# Side-chain swaps in a nanobody against a Nif11 domain-containing protein

A cysteine sits amid acidic and hydrophobic residues on a helix near the C terminus of the target, a Nif11 domain-containing protein from Oscillospiraceae. This helix and its flanking loops formed the site for a nanobody (VHH). All structures and binding effects described here came from computation, not experiment.

Target sequence: MKALEQAFLEQLRKNLTTAQLVCGCNPEGFLQRLEQKGVVRSLSQAALRGQLSNSFGDLAKCGRLDLSAEALICQPEYGELFEDDVVNACLDALCEAGYFQIG

Starting nanobody: EVQLVESGGGLVQAGESLRLSCAASGSISRINLWGWYRQPPGKQREGVAAITARGVKNYAESVKGRFAISKANAKNTVYLQMNSLRPEDTAVYYCKVLDGRGDYWGQGTQVTVSS

In silico complex, binder last:
Amino acid sequence: MKALEQAFLEQLRKNLTTAQLVCGCNPEGFLQRLEQKGVVRSLSQAALRGQLSNSFGDLAKCGRLDLSAEALICQPEYGELFEDDVVNACLDALCEAGYFQIG
Amino acid sequence: EVQLVESGGGLVQAGESLRLSCAASGSISRINLWGWYRQPPGKQREGVAAITARGVKNYAESVKGRFAISKANAKNTVYLQMNSLRPEDTAVYYCKVLDGRGDYWGQGTQVTVSS
């Protein structure tokens, strides 16, 4: 579980570094906070409260929601990390933003 | 293991309607999202419509106002009502399910719209 959570964080950092380069997002404060407080705990709490991740809006405008924390949460390899309610909240946000129209 | 079977495709004239169905069977745990995708002749597969477990819907801009997605949870079935069909809607239509264990795809159903 700790190893999988660390793998998730590493992939999220890669995705948001790419987002910074291609979309101009600034994810560093967000990533530092996740690392300090626990990435699964922090993201799960935010999703259940209906809060979008830091760069979600910029990624939506840029057409790169594939790089969002929400999209990563929904990947099957990380399914053990997140409760179904968390995954569903992320899917609602992605769907509303048109993510599944791109494929 | 989830299996998806699409039905309802066929040949219709422009302006007519079709209703596609996709039934899920097998070892279903919980379906988080249903999607309809299509692959026009010689083109890449593209998203058409999606509906989440909690009922949030979205559509490709090209089909808004003409297509409607719905689901019947008790039947593990999703539908795509396609109205005012146009020749450019001609494609193989695929059902997709996001289940807690991964993505599952149907084999596709052909929709052909003649002018």

Residues are numbered sequentially along each chain, not by an antibody scheme. In the starting complex, the binder's CDR1 met the target's Asp84, Asn88 and Leu91, and CDR2 lay along Asp92, Cys95 and Glu96. Each variant was built from, and compared with, the best design so far, called the parent. All swaps were in the binder.

## A53L, R54K, V56E and N58P

These four CDR2 swaps were predicted to destabilize the complex severely. In the parent, Arg54 formed a salt bridge with the target's Asp92, Val56 lay against Asp92, Cys95 and Glu96, and Asn58 hydrogen-bonded to the target backbone. The variant had no reliable pose, so any explanation is inference. Glu56 would bring negative charge to an acidic surface, and Pro58 cannot donate a hydrogen bond.

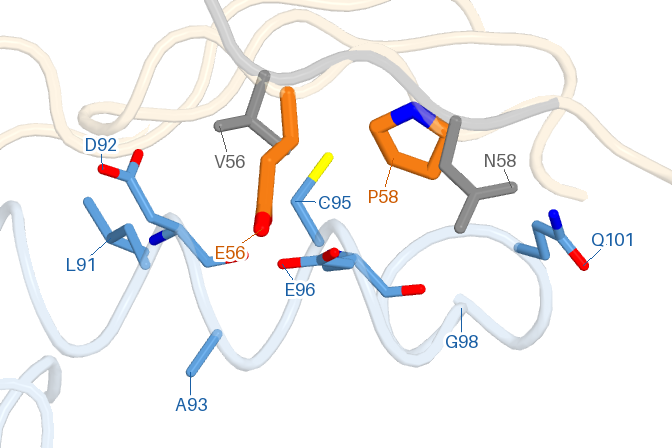
N58P and V56E near the target's Asp92, Cys95 and Glu96, with the variant laid onto the parent's pose (old side chains gray, new ones orange, target residues blue). Only one of the repeated predictions is pictured each time, with dashes for its possible hydrogen bonds; the discussion ignores those that don't recur across predictions.

## R54Q, V56L, K57R and L98Y

A large predicted destabilization followed these three swaps in CDR2 and one in CDR3. No dependable binding geometry emerged. Glutamine lacks the charge that paired Arg54 with the target's Asp92, and tyrosine is bulkier than the leucine that had rested on the target's Leu91. Either could have contributed, and the variant was set aside.

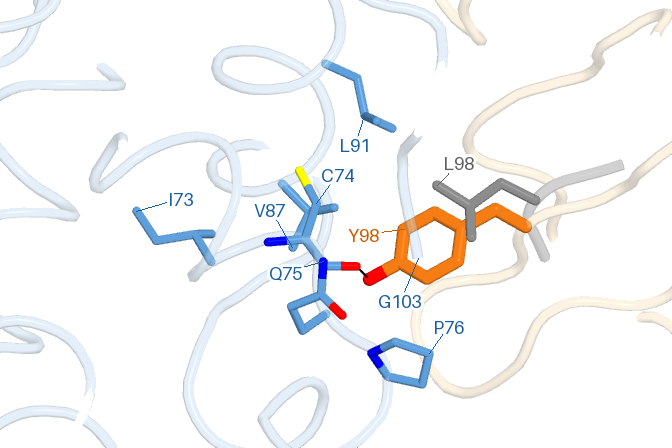
L98Y with the target's Pro76, Val87 and Leu91.

## T52I, A53G, R54Q and N58W

This CDR2 combination was also predicted to be strongly destabilizing. The binder could not be placed with confidence. The swaps removed the Thr52 hydroxyl and the Arg54 charge, both of which had engaged the target's Asp92, and replaced the hydrogen-bonding Asn58 with a large aromatic residue. Their separate effects were not resolved.

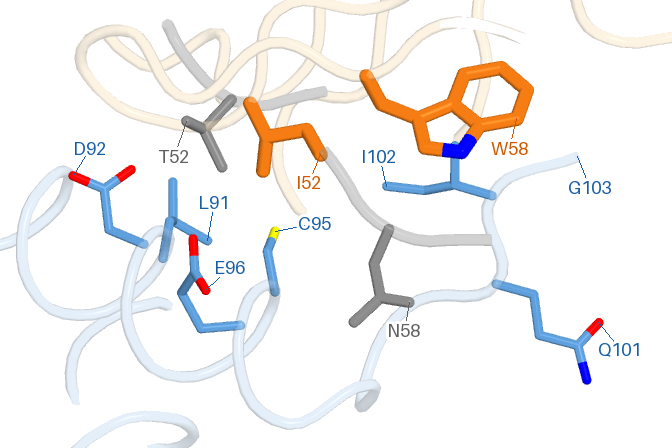
T52I and N58W beside the target's Asp92, Cys95 and Ile102.

## T52I

On its own, T52I was enough to destabilize the predicted complex severely. The parent's Thr52, in CDR2, had hydrogen-bonded to the target's Asp92 while nestling against Leu91 and Cys95. Isoleucine keeps the branched shape but is larger and has no hydroxyl. With no trustworthy pose to inspect, a lost hydrogen bond and crowding both remained plausible causes. The starting design stayed the parent.

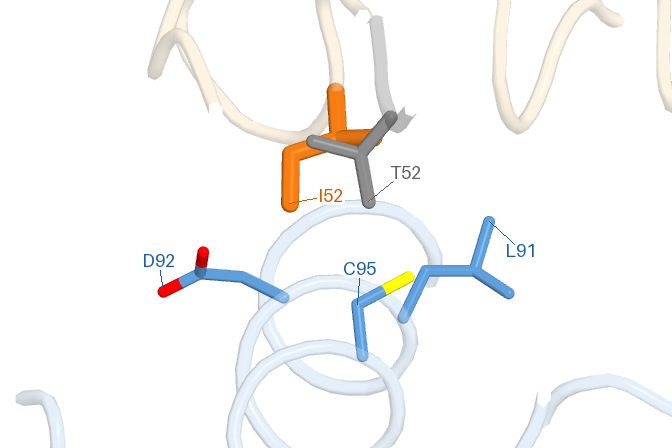
T52I among the target's Leu91, Asp92 and Cys95.

## I31R, L33I, A53G and N58H

Together, these CDR1 and CDR2 swaps were predicted to stabilize the complex, and the variant became the parent. Ile31 had made no consistent contact, whereas Arg31 formed a salt bridge with the target's Asp84, lay against Val87 and hydrogen-bonded to the backbone of Gly79 and Phe82. Residue 33 moved from the target's Leu91 to Cys95 and Phe100. His58 packed against Cys95 and Glu96 and hydrogen-bonded to the latter, while residue 53 still only grazed Asn88.

The pose also shifted, bringing the binder's framework Tyr37 against the target's Ile102 and separating the binder's Ala50 from Phe100. Arginine appeared well suited to the carboxylate and backbone carbonyls around position 31, but this variant could not apportion the gain.

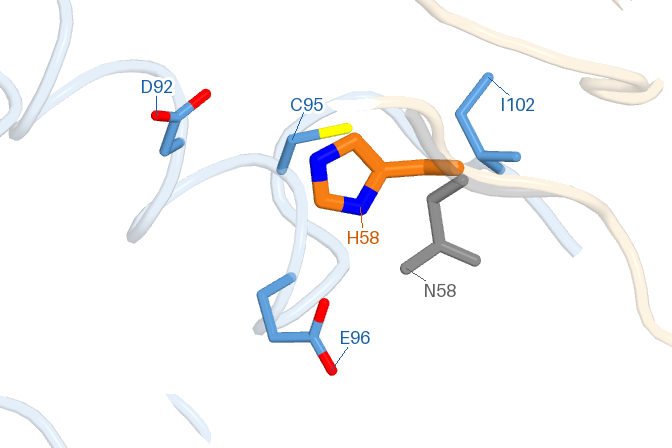
N58H near the target's Cys95 and Glu96, with the old binder laid onto the new pose.

## H58R

The single CDR2 swap H58R was predicted to stabilize the complex further and was carried forward. Histidine had reached only the target's Cys95 and Glu96. Arginine extended along Cys95, Gly98 and Ile102 and hydrogen-bonded to the backbone of Glu96 and Ile102, probably benefiting from both its length and its hydrogen-bond donors. The binder's Thr52 and Val56 gained packing, although its Asn32 and Gly47 lost backbone hydrogen bonds to the target.

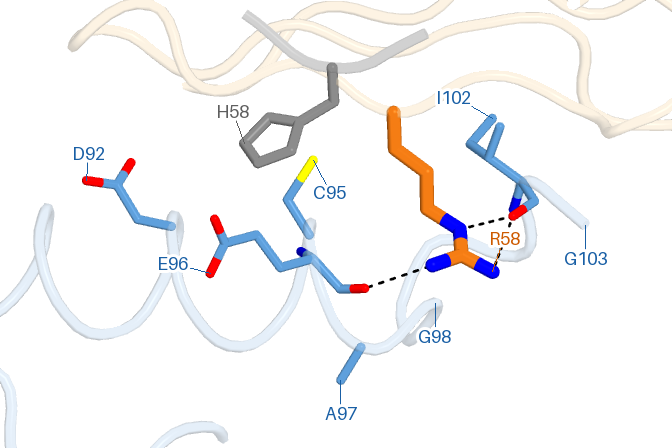
H58R with the target's Cys95, Glu96, Gly98 and Ile102.

## R58T

Threonine at position 58 was predicted to destabilize the complex. It still touched the target's Cys95 and Ile102 but lost the Gly98 contact and the hydrogen bonds to the backbone. Its hydroxyl was presumably on too short a side chain to stand in for arginine's tip.

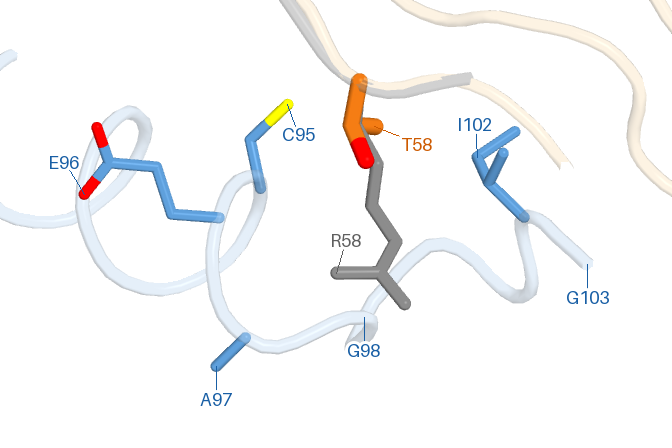
R58T beside the target's Cys95, Gly98 and Ile102.

## R58L

R58L likewise gave a less stable predicted complex. Leucine kept the same packing as threonine, on the target's Cys95 and Ile102, and its side chain cannot form hydrogen bonds. The pair of results suggested that covering these residues was not sufficient and that reaching the backbone carbonyls mattered. Arg58 was retained.

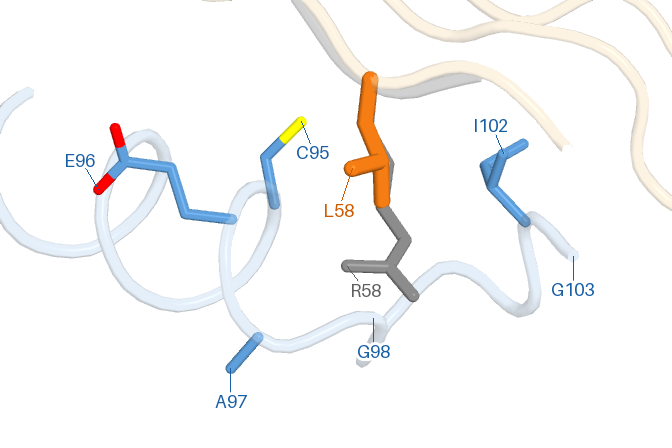
R58L near the target's Cys95, Glu96 and Ile102.

## R30N

Predicted stability was essentially unchanged by R30N in CDR1, and the parent was kept. Arg30 had formed a salt bridge with the target's Asp84 in the starting design, but in this parent it contributed only a backbone hydrogen bond to Asn88. Asparagine preserved that bond and added one to Asp84 without evident benefit. An interaction made through the main chain would explain this tolerance.

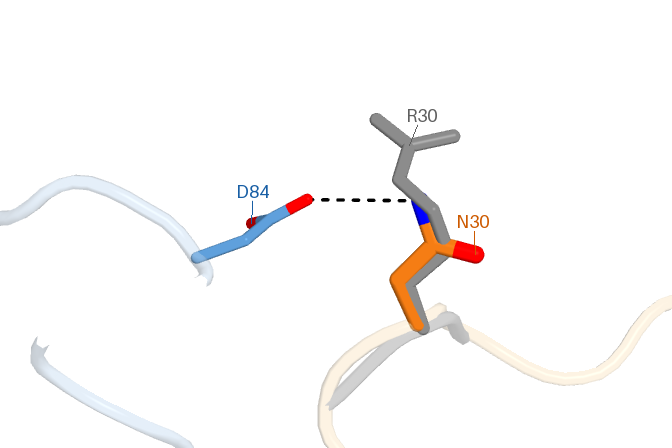
R30N and the target's Asp84.

## R31K

Although it conserved the charge, R31K was predicted to destabilize the complex. Lysine kept the salt bridge with the target's Asp84 and the packing on Val87, but not the hydrogen bonds to the Gly79 and Phe82 backbone. The binder's Arg54 also lost contact with Ala89. Arginine's broad guanidinium group can serve several acceptors at once, which lysine's amine apparently could not match here.

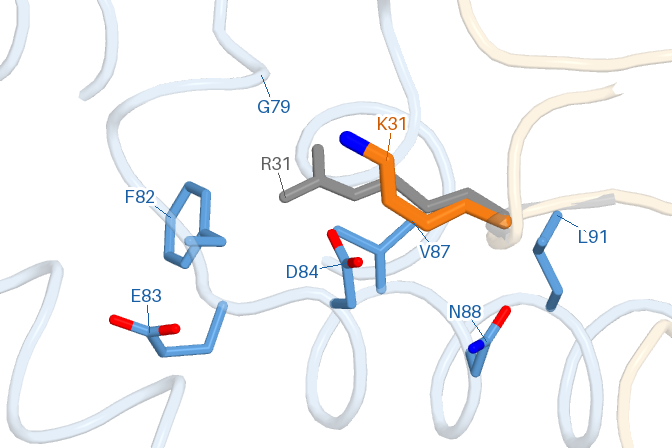
R31K with the target's Gly79, Phe82, Asp84 and Val87.

## R54S

The complex was predicted to be destabilized by R54S in CDR2. Arg54 had stretched across the target's Asn88, Ala89 and Asp92, forming a salt bridge with the last. Serine offered only a hydrogen bond to Asp92. The loss probably reflected the missing charge, the missing packing or both, and Arg54 stayed.

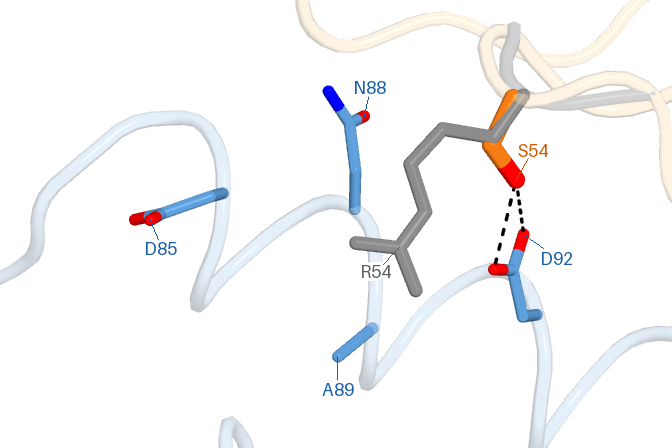
R54S near the target's Asn88, Ala89 and Asp92.

## R31I, I33L, G55D and R58N

Three reversions to starting residues, combined with G55D, were predicted to destabilize the complex markedly. Ile31 still lay against the target's Asp84 and Val87 but made none of arginine's polar contacts. Asn58 packed and hydrogen-bonded only at Cys95, and the binder's Tyr37 came away from Ile102. Leu33 matched the contacts of Ile33, and residue 55 had no stable partner before or after. Removal of the two arginines was the likeliest cause, in keeping with the single swaps at those positions.

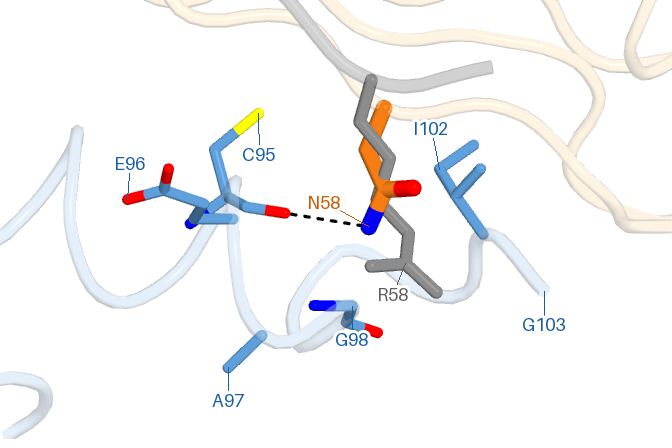
R58N beside the target's Cys95, Glu96 and Ile102.

## R31S, T52V, Y59W and G100L

These swaps, spread over all three CDRs, produced a large predicted destabilization. No credible pose was obtained. Serine could hardly span the distance from the target's Asp84 to Gly79 as Arg31 had, and valine copies the shape of Thr52 without its hydroxyl for Asp92. The binder's Tyr59 and Gly100 had only brushed the target, and the effect of enlarging them was unknown.

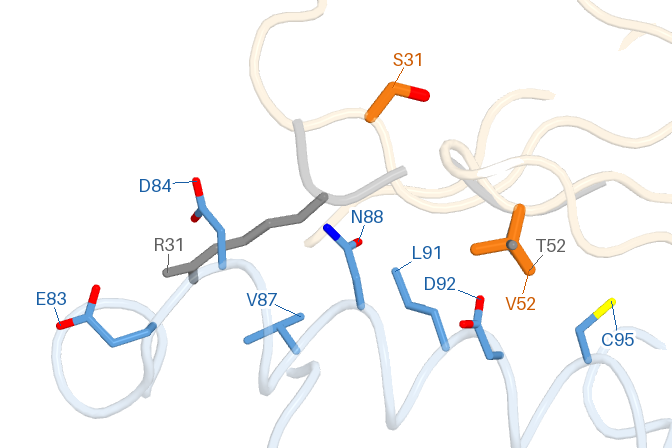
R31S and T52V near the target's Asp84, Asp92 and Cys95, with the variant laid onto the parent's pose.

## R31Q, R54L, Y59N and G100R

This set, too, was predicted to destabilize the complex greatly. Its binding mode remained uncertain. The swaps removed the arginines that paired with the target's Asp84 and Asp92, each of which had been costly to replace alone. The new arginine in CDR3, at a position that had scarcely reached the target's Pro76, evidently did not make up for the other changes.

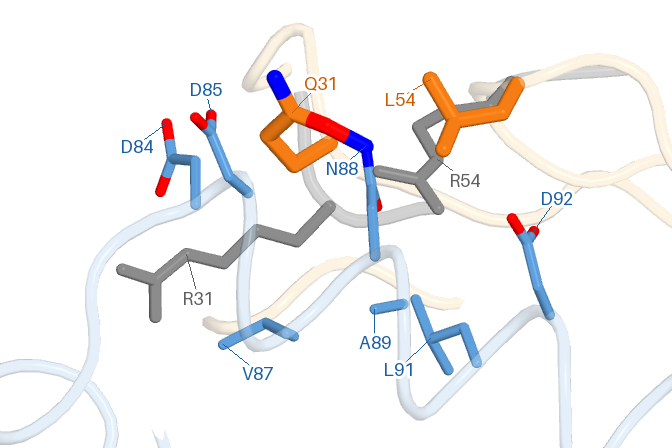
R31Q and R54L with the target's Asp84, Asn88 and Asp92.

## I33Q

I33Q in CDR1 was predicted to neither stabilize nor destabilize the complex appreciably, so Ile33 was kept. Glutamine gave up isoleucine's contact with the target's Cys95 but still rested on Phe100. The position therefore did not seem to require a strictly hydrophobic side chain.

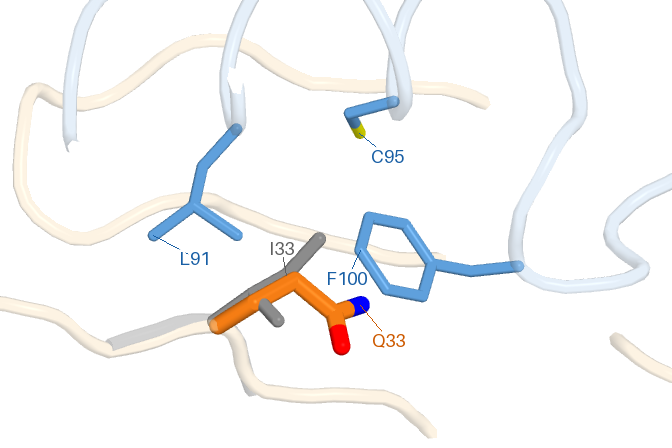
I33Q near the target's Leu91, Cys95 and Phe100.

## R31M

Methionine at position 31 lowered the predicted stability of the complex. It packed on the target's Asp84 and Val87, as arginine had, but formed neither the salt bridge nor the hydrogen bonds to Gly79 and Phe82. The binder's Arg30 also lost its backbone bond to Asn88, and Arg54 lost touch with Ala89. Taken with R31K, this suggested that neither length nor charge could replace the guanidinium group.

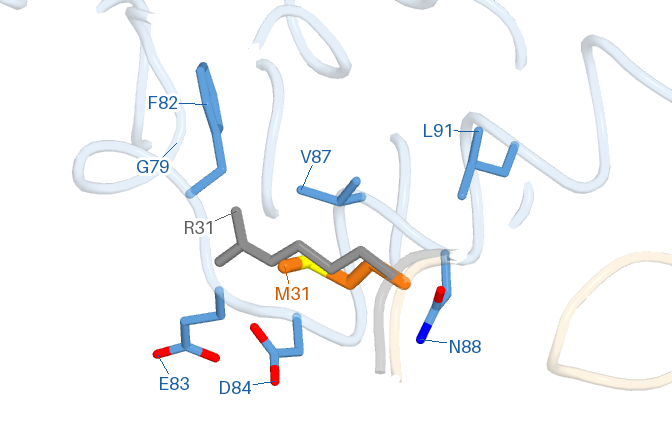
R31M with the target's Gly79, Phe82, Asp84 and Val87.

## R30S, N32R, R54K and Y59F

These CDR1 and CDR2 swaps were predicted to destabilize the complex heavily. Despite its charge, Lys54 formed no salt bridge with the target's Asp92, merely packing against it, and no longer reached Asn88 or Ala89. Ser30 kept the backbone bond to Asn88 and added a hydrogen bond to Asp84, while residues 32 and 59 remained marginal. R54K was the clearest suspect, but it was not tested alone, and the contacts may not account for so large a loss.

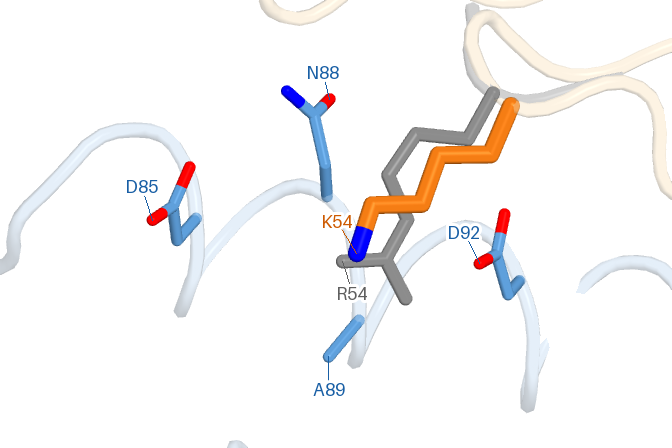
R54K near the target's Asn88, Ala89 and Asp92.

## The final design and what the target favors

The best design was the H58R variant, which differed from the start by I31R, L33I, A53G and N58R. Its interface was modelled with confidence, and its complex was predicted to be far more stable than the starting one.

Final nanobody: EVQLVESGGGLVQAGESLRLSCAASGSISRRNIWGWYRQPPGKQREGVAAITGRGVKRYAESVKGRFAISKANAKNTVYLQMNSLRPEDTAVYYCKVLDGRGDYWGQGTQVTVSS

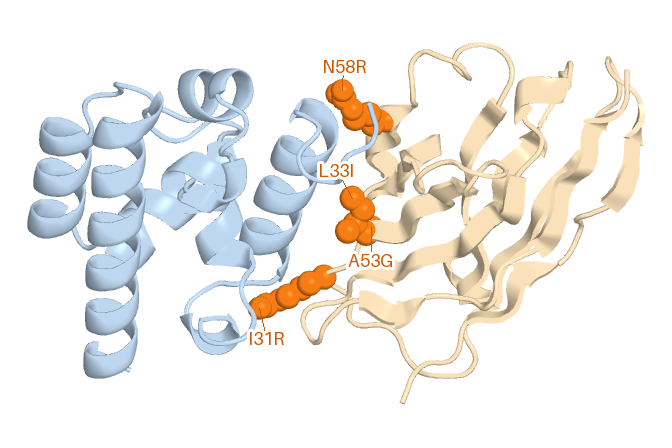
The whole final complex, with the target pale blue, the binder pale orange and the side chains that differ from the start shown as orange spheres.

The predictions favored three binder arginines along this acidic site. Arg31 paired with the target's Asp84 and reached the backbone of Gly79 and Phe82, Arg54 lay across the helix to pair with Asp92, and Arg58 linked the backbone of Glu96 and Ile102. Position 52 favored a small hydroxyl-bearing residue, threonine, next to Asp92 and Cys95.

Around these, the binder's Ile33 and Leu98 covered the target's Phe100, Tyr37 and Ala50 met Ile102, and Val56 lay on Asp92 and Glu96, although the importance of this packing was less well established. Position 30 tolerated asparagine, and position 33 glutamine. The predictions argued against a larger nonpolar residue at position 52 and against shorter or uncharged replacements for the three arginines. Even lysine fell short at position 31, and possibly at 54.